Scientist: The target is an AsnC/Lrp ligand binding domain-containing transcription regulator, possibly just one domain of it: MVDAVVLLCVFPGKEHPVKDEISRIEQVKSCRVTFGEYDLVAEVQTEKIKELGTLMTKKIRAIEGITKSVTLIISESLENNNPA

The starting design is a 67-residue minibinder: SNNPRKEVFAVGKNIYFIIGGDTFIFPMKKLTARAEELVREFARDNFADVPGIEARVEELLREAAAQ

This is the structural model for those sequences.
Amino acid sequence: MVDAVVLLCVFPGKEHPVKDEISRIEQVKSCRVTFGEYDLVAEVQTEKIKELGTLMTKKIRAIEGITKSVTLIISESLENNNPA
Amino acid sequence: SNNPRKEVFAVGKNIYFIIGGDTFIFPMKKLTARAEELVREFARDNFADVPGIEARVEELLREAAAQ
């Protein structure tokens, strides 16, 4: 499993429509509207890193109103993590 | 159709991949075999069209390990 925190910027007024669309995505565990430098914060989990890349570059980028994203890969998985 | 701009670089212990307006940050705070595997896999999946990407990734992993 691969866990990530996703920070999104959206056009003004798109915060709730984008939040609703993102929240329907199976791999999205949560999505919250924020105030400040970023507009939305989402927690994302995928089985493999390839699926995370595809999710961000295809599925999330297809949502109207998103201007940029920053994805923080969390190296600690809940299971099968093997830190040295 | 237009290909997004792709960049890869290291700052301290973090490796950054940029694909157009999307930034992916791999925090290599503990440089484990698993973390290195994820970075290599991500590069193969998303940066295969970048000449020399495998050698560049190995250089960046070495630089991050030296931090």

Where does it sit?

Colleague: Its third strand pairs with a target strand, through backbone hydrogen bonds from binder T23 and I25 to target S69, T71 and I73. Binder F24 rests against target M56, T57 and T71, while binder F26, L38, E41 and F42 gather around target I49. Every structure and every effect on binding here is a computational prediction, not a measurement.

Scientist: Does D45E make this a better binder?

Colleague: No, a worse one, by prediction. D45, in the binder's first helix, lies against target K50. Glutamate keeps the negative charge, adds a methylene and touches the same lysine, so the contacts don't explain the drop.

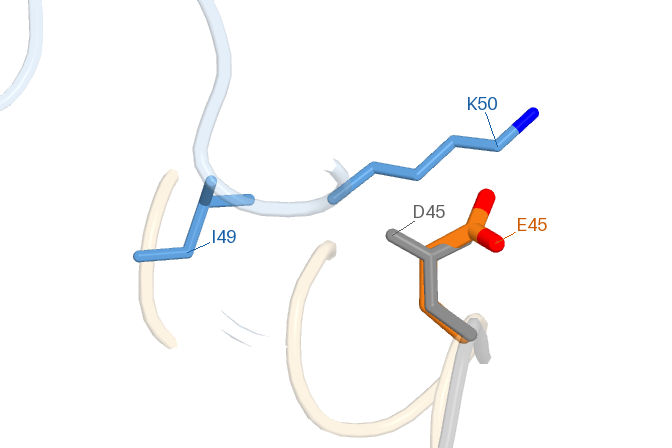
D45E beside target I49 and K50, with the old side chain gray, the new one orange and target residues blue. Dashes in these pictures mark polar contacts in a single prediction; the discussion ignores those that don't recur across predictions.

Scientist: What consequence does F42Y have for binding?

Colleague: Predicted binding becomes much weaker. F42, in the same helix, makes a hydrophobic contact with target I49, and with tyrosine the binder can't be placed reliably. The added hydroxyl may be hard to accommodate in that nonpolar patch.

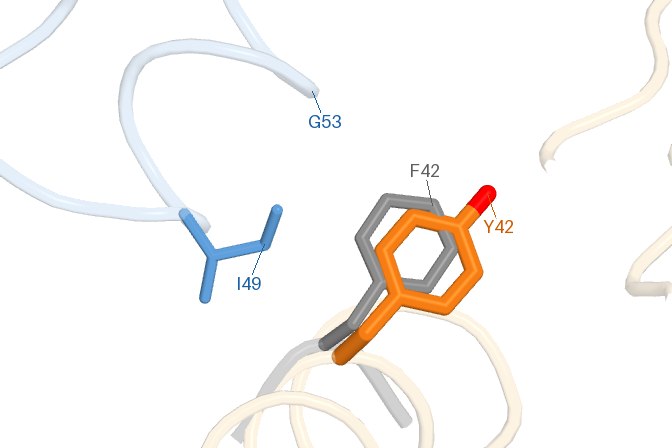
F42Y with target I49 and G53.

Scientist: Any binding benefit from T23V+F24E+F26V+T32A?

Colleague: None. It's a large predicted liability, and the docking becomes uncertain. Binder T32 is a loop residue without a lasting target contact, but T23, F24 and F26 belong to the pairing strand. A charge facing target M56 and a smaller side chain at target I49 could both hurt, though the swaps can't be judged separately.

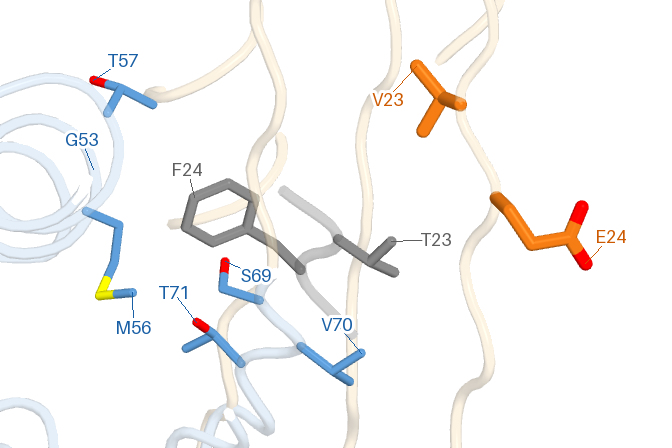
T23V and F24E, laid onto the earlier design's pose, near target M56, T57, V70 and T71.

Scientist: So if I introduce I25L, does binding go down?

Colleague: Yes, it's predicted to drop sharply. Binder I25 touches target V70 and L72; leucine keeps L72 and the backbone hydrogen bonds but loses V70. Isoleucine branches at its beta carbon, which suits a strand, so moving the branch outward may matter more than the missing contact.

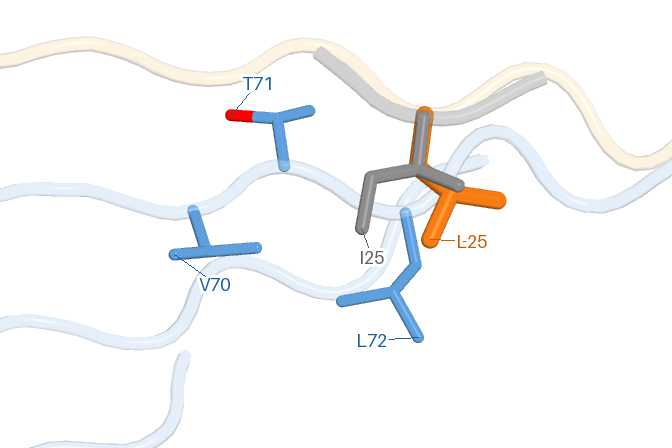
I25L with target V70, T71 and L72.

Scientist: Does D22E improve the binder?

Colleague: No, it's predicted to be far worse. D22, on the pairing strand, forms a salt bridge with target R61 and a hydrogen bond to target S69. Glutamate keeps the bridge but not the bond. Perhaps the longer side chain fits awkwardly here.

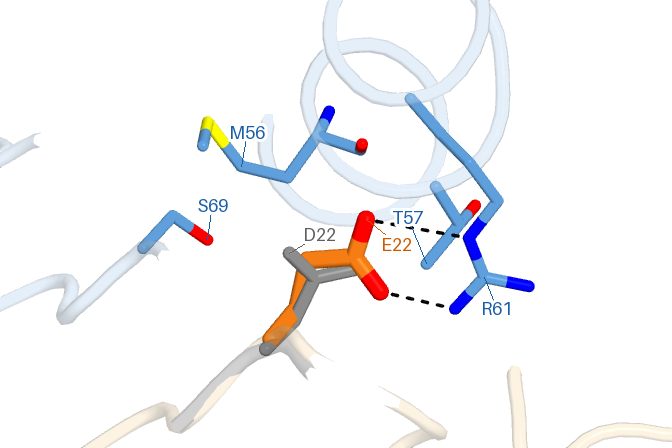
D22E with target M56, T57, R61 and S69.

Scientist: What does D22E+F24M+F26Y+N46Y do to binding?

Colleague: It becomes much weaker in the prediction, with no trustworthy placement of the binder. This design repeats D22E, alters both phenylalanines on the pairing strand and enlarges binder N46, which only grazes target G53. D22E might suffice for the loss, so we learn little about the others.

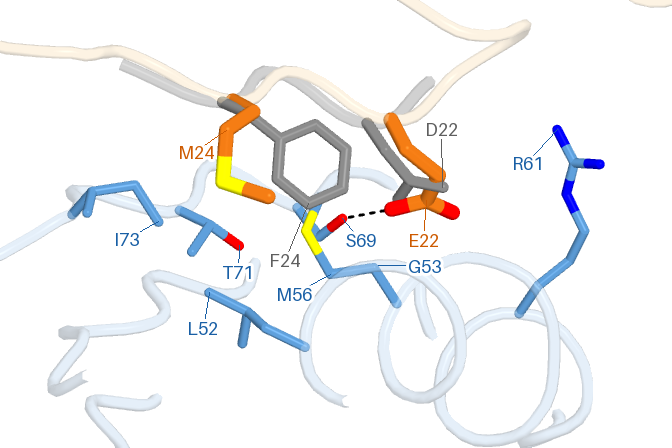
F24M and D22E near target M56, R61, S69 and T71.

Scientist: Is there any benefit from D45R?

Colleague: None, it's a major predicted liability. The aspartate sits against target K50, and with arginine there is no dependable model of the complex. Repulsion between two positive side chains is a plausible cause.

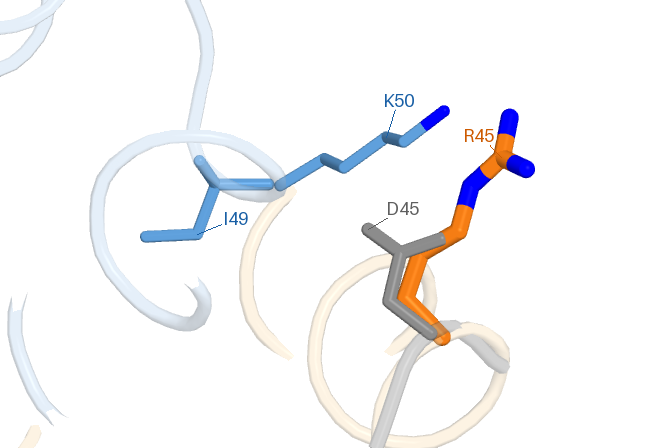
D45R with target I49 and K50.

Scientist: If I introduce F24G, does binding go down?

Colleague: Yes, predicted binding falls steeply. Glycine removes the ring that covers target M56, T57 and T71, and the binder's position becomes uncertain. It probably costs both buried surface and strand stiffness. The starting design is still the current lead.

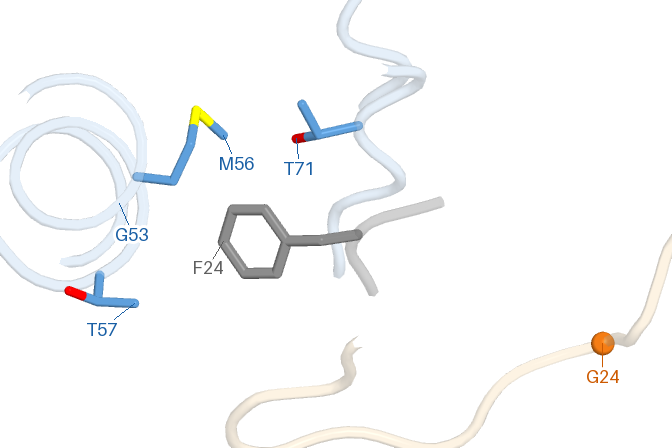
F24G, laid onto the earlier design's pose, with target G53, M56, T57 and T71.

Scientist: Does E36K make it a better binder?

Colleague: Yes, it's predicted to, and this design becomes the current lead. Neither glutamate nor lysine at this first-helix position keeps contact with the target, but nearby binder R34 now lies against target E79. Reversing the charge may suit that acidic neighbor or settle the helix; either way, the effect looks indirect.

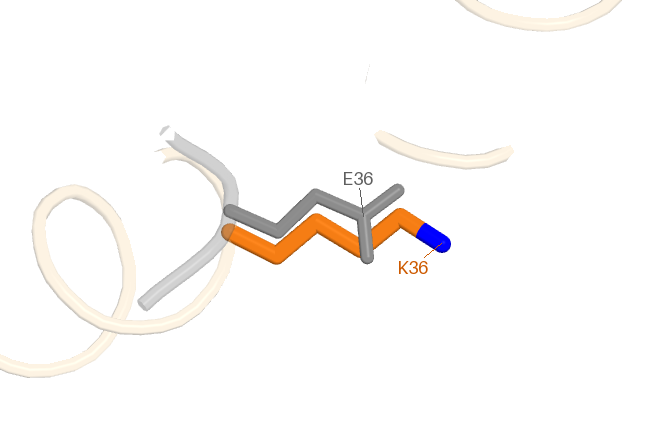
E36K, with no target residue close enough to be drawn.

Scientist: What consequence does adding A33K have?

Colleague: Essentially none; predicted binding is about the same, and the swap isn't kept. A33, in the first helix, just brushes target N80, and lysine finds no steady partner. The side chain seems to contribute little.

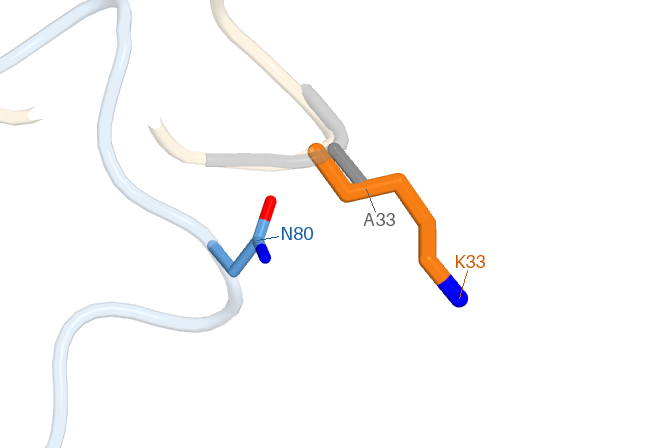
A33K with target N80.

Scientist: Any benefit from D22Y+I25P+P27S+A35L?

Colleague: None. The predicted cost is large, and no reliable binding mode emerges. In the current lead, binder D22 pairs with target R61, and binder P27 and A35 both touch target L78. Proline at binder position 25 lacks the amide hydrogen used in strand pairing, making it a suspect, though nothing isolates it.

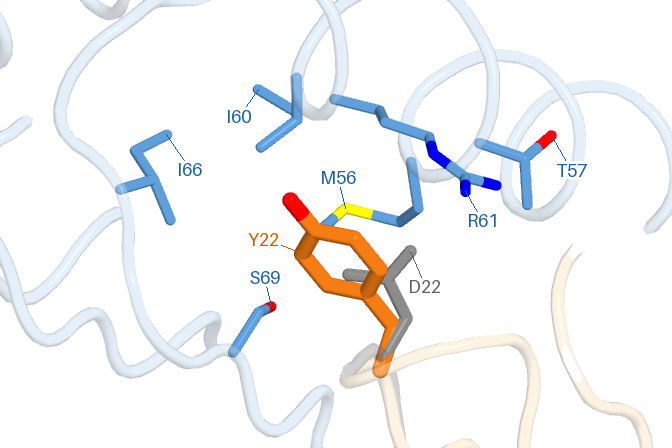
D22Y among target M56, T57, I60, R61, I66 and S69.

Scientist: So with T23I, does binding go down?

Colleague: Yes, a long way in the prediction. Like threonine, isoleucine makes backbone bonds to target S69 and T71 and touches target V70. Binder I19 even gains a backbone hydrogen bond to target R61, and binder K30 a salt bridge with target E79. Threonine's smaller size or hydroxyl may matter, but the contacts don't account for the loss.

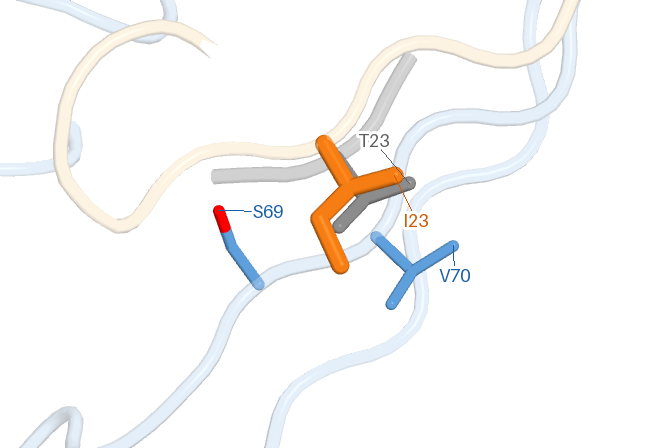
T23I with target S69 and V70.

Scientist: Does P27N make for a better binder?

Colleague: No, a far worse one, as modelled. P27, on the pairing strand, nestles against target I73, S75 and L78. Asparagine holds none of these, and binder R34 loses target E79 too. Proline's rigid, nonpolar ring probably fills this spot and steers the following loop.

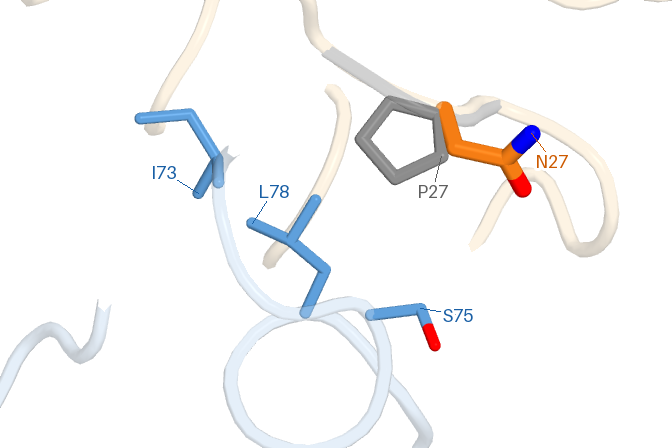
P27N with target I73, S75 and L78.

Scientist: How does N46F affect binding?

Colleague: Predicted binding becomes stronger, and the swap joins E36K in the current lead. Where asparagine hardly reaches target G53, phenylalanine extends from the binder's first helix across target K50, G53 and T54. Binder F24 now meets G53 as well. Glycine leaves a shallow hollow on a helix, which a flat ring likely covers well.

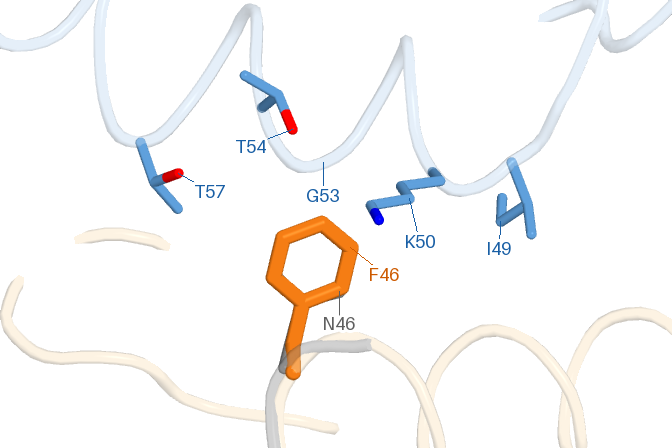
N46F with target I49, K50, G53, T54 and T57.

Scientist: Any binding benefit from I25V?

Colleague: No predicted benefit, no harm, so the current lead stands. Valine keeps the strand pairing and target L72 but gives up target V70, while binder R34 picks up target N80. Leucine also loses V70 and fares far worse, which suggests that beta branching is what counts.

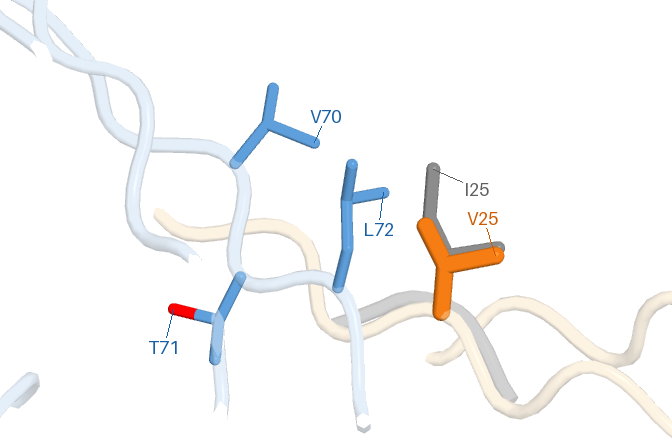
I25V with target V70, T71 and L72.

Scientist: If I introduce G21K, does binding drop?

Colleague: No, it's expected to hold steady, and the swap isn't carried forward. This loop position keeps its backbone bond to target S69, and lysine adds a hydrogen bond to the backbone of target I66. That may only repay the cost of ordering a flexible side chain.

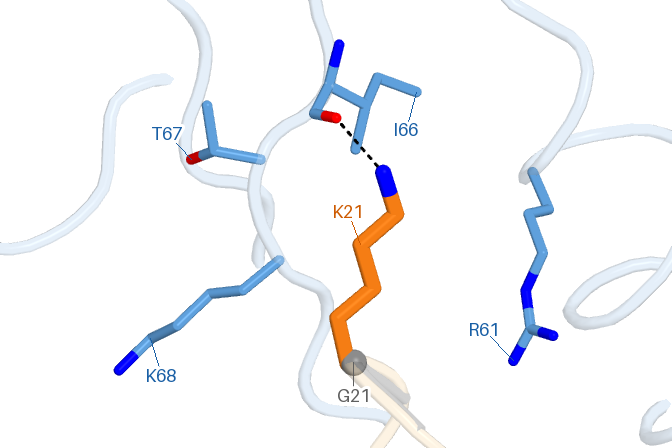
G21K with target R61, I66, T67 and K68.

Scientist: Does I25V+D45E+L61F+A64V make this a better binder?

Colleague: Yes, by prediction it does, and all four enter the current lead. Binder E45 now forms a salt bridge with target K50, and binder V25 again keeps target L72 without V70. Positions 61 and 64, in the binder's second helix, have no steady target contact before or after. Binder R34 gains a backbone hydrogen bond to target N80, while binder I19 leaves target T57. Alone, I25V is neutral and D45E hurts the starting design, so context or the second-helix swaps may be responsible, but none can take the credit.

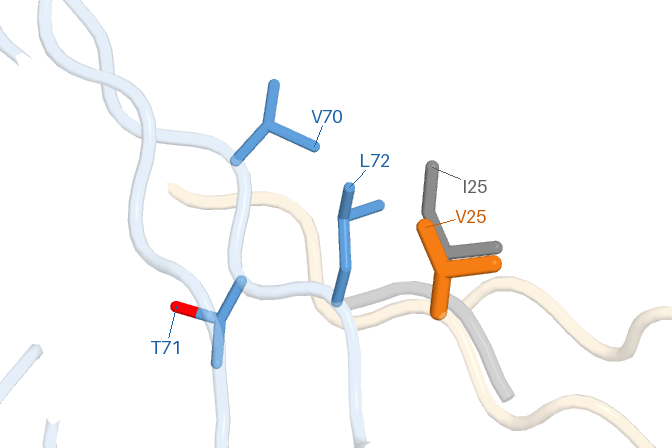
I25V, from the combined design, with target V70, T71 and L72.

Scientist: What consequence does D22A have?

Colleague: Little or none for predicted binding, so D22 stays. Alanine gives up the salt bridge to target R61 and only skims target S69, while binder I19 regains target T57. The aspartate's polar contacts appear dispensable, at least in this background, which fits the idea that glutamate's trouble is its length.

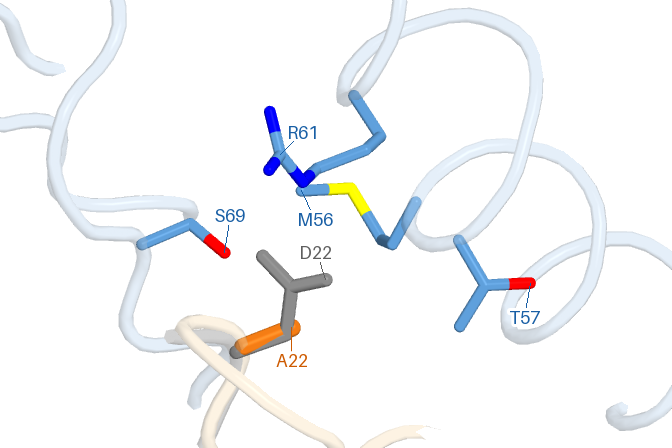
D22A with target M56, T57, R61 and S69.

Scientist: Any benefit from V25A+K30A+A35L+F46Y?

Colleague: None; it's a heavy predicted liability. Binder A25 keeps valine's contacts, and binder Y46 stays over target G53 while hydrogen bonding to target K50 and T54. But K30A removes a salt bridge from the binder's loop to target E79, and A35L loses the backbone bond and close fit with target L78. Binder P27 and T32 also let go of L78, and binder G21 of target S69. Leucine may crowd the L78 site, though the blame can't be assigned to one swap.

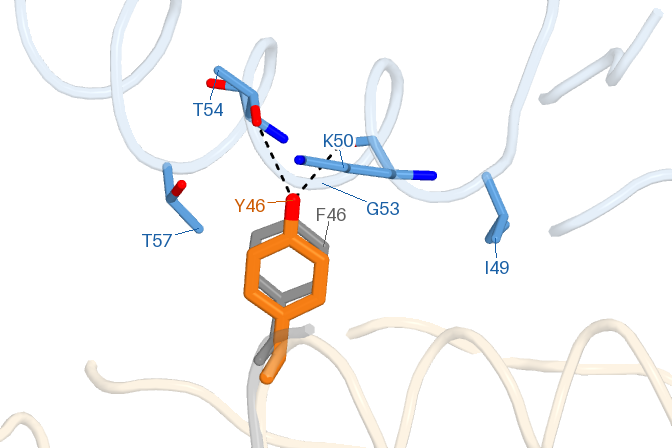
F46Y with target I49, K50, G53, T54 and T57.

Scientist: Which design is best overall?

Colleague: The one carrying I25V+E36K+D45E+N46F+L61F+A64V. It's predicted to bind far better than the start, with a confidently modelled interface.

Its sequence is: SNNPRKEVFAVGKNIYFIIGGDTFVFPMKKLTARAKELVREFAREFFADVPGIEARVEELFREVAAQ

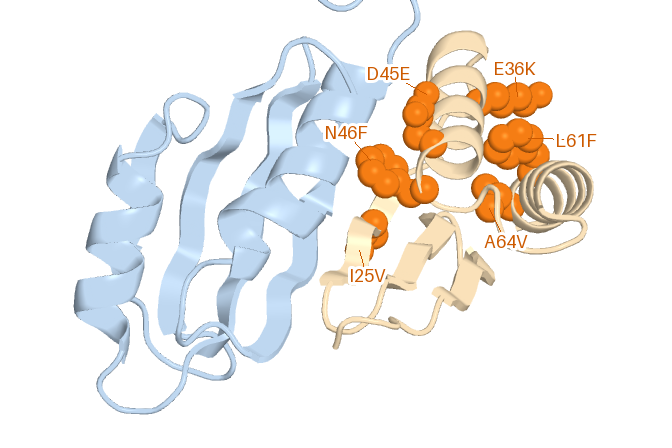
The whole final complex, with the target pale blue, the binder pale orange and side chains that differ from the start as orange spheres.

Scientist: So what does this target want from a binder?

Colleague: The predictions favor a strand paired with target S69 through I73. On that binder strand they prefer a short side chain at 22, threonine at 23, phenylalanine at 24, beta-branched isoleucine or valine at 25, and proline at 27. Binder F26 also carries the interface, though it's never swapped alone.

Against the target helix, they favor nonpolar rings, with binder F42 on target I49 and binder F46 over target G53, and an acidic residue at binder 45 facing target K50. Binder K30 and T32 through A35 hold the stretch around target L78 to N80, with lysine at binder 36 apparently helping indirectly.

They disfavor glutamate at binder 22, isoleucine at 23, glycine at 24, leucine at 25, asparagine at 27, tyrosine at 42 and arginine at 45. Several of those look conservative, so exact shape seems to matter here, and an added contact alone is no promise of stronger predicted binding.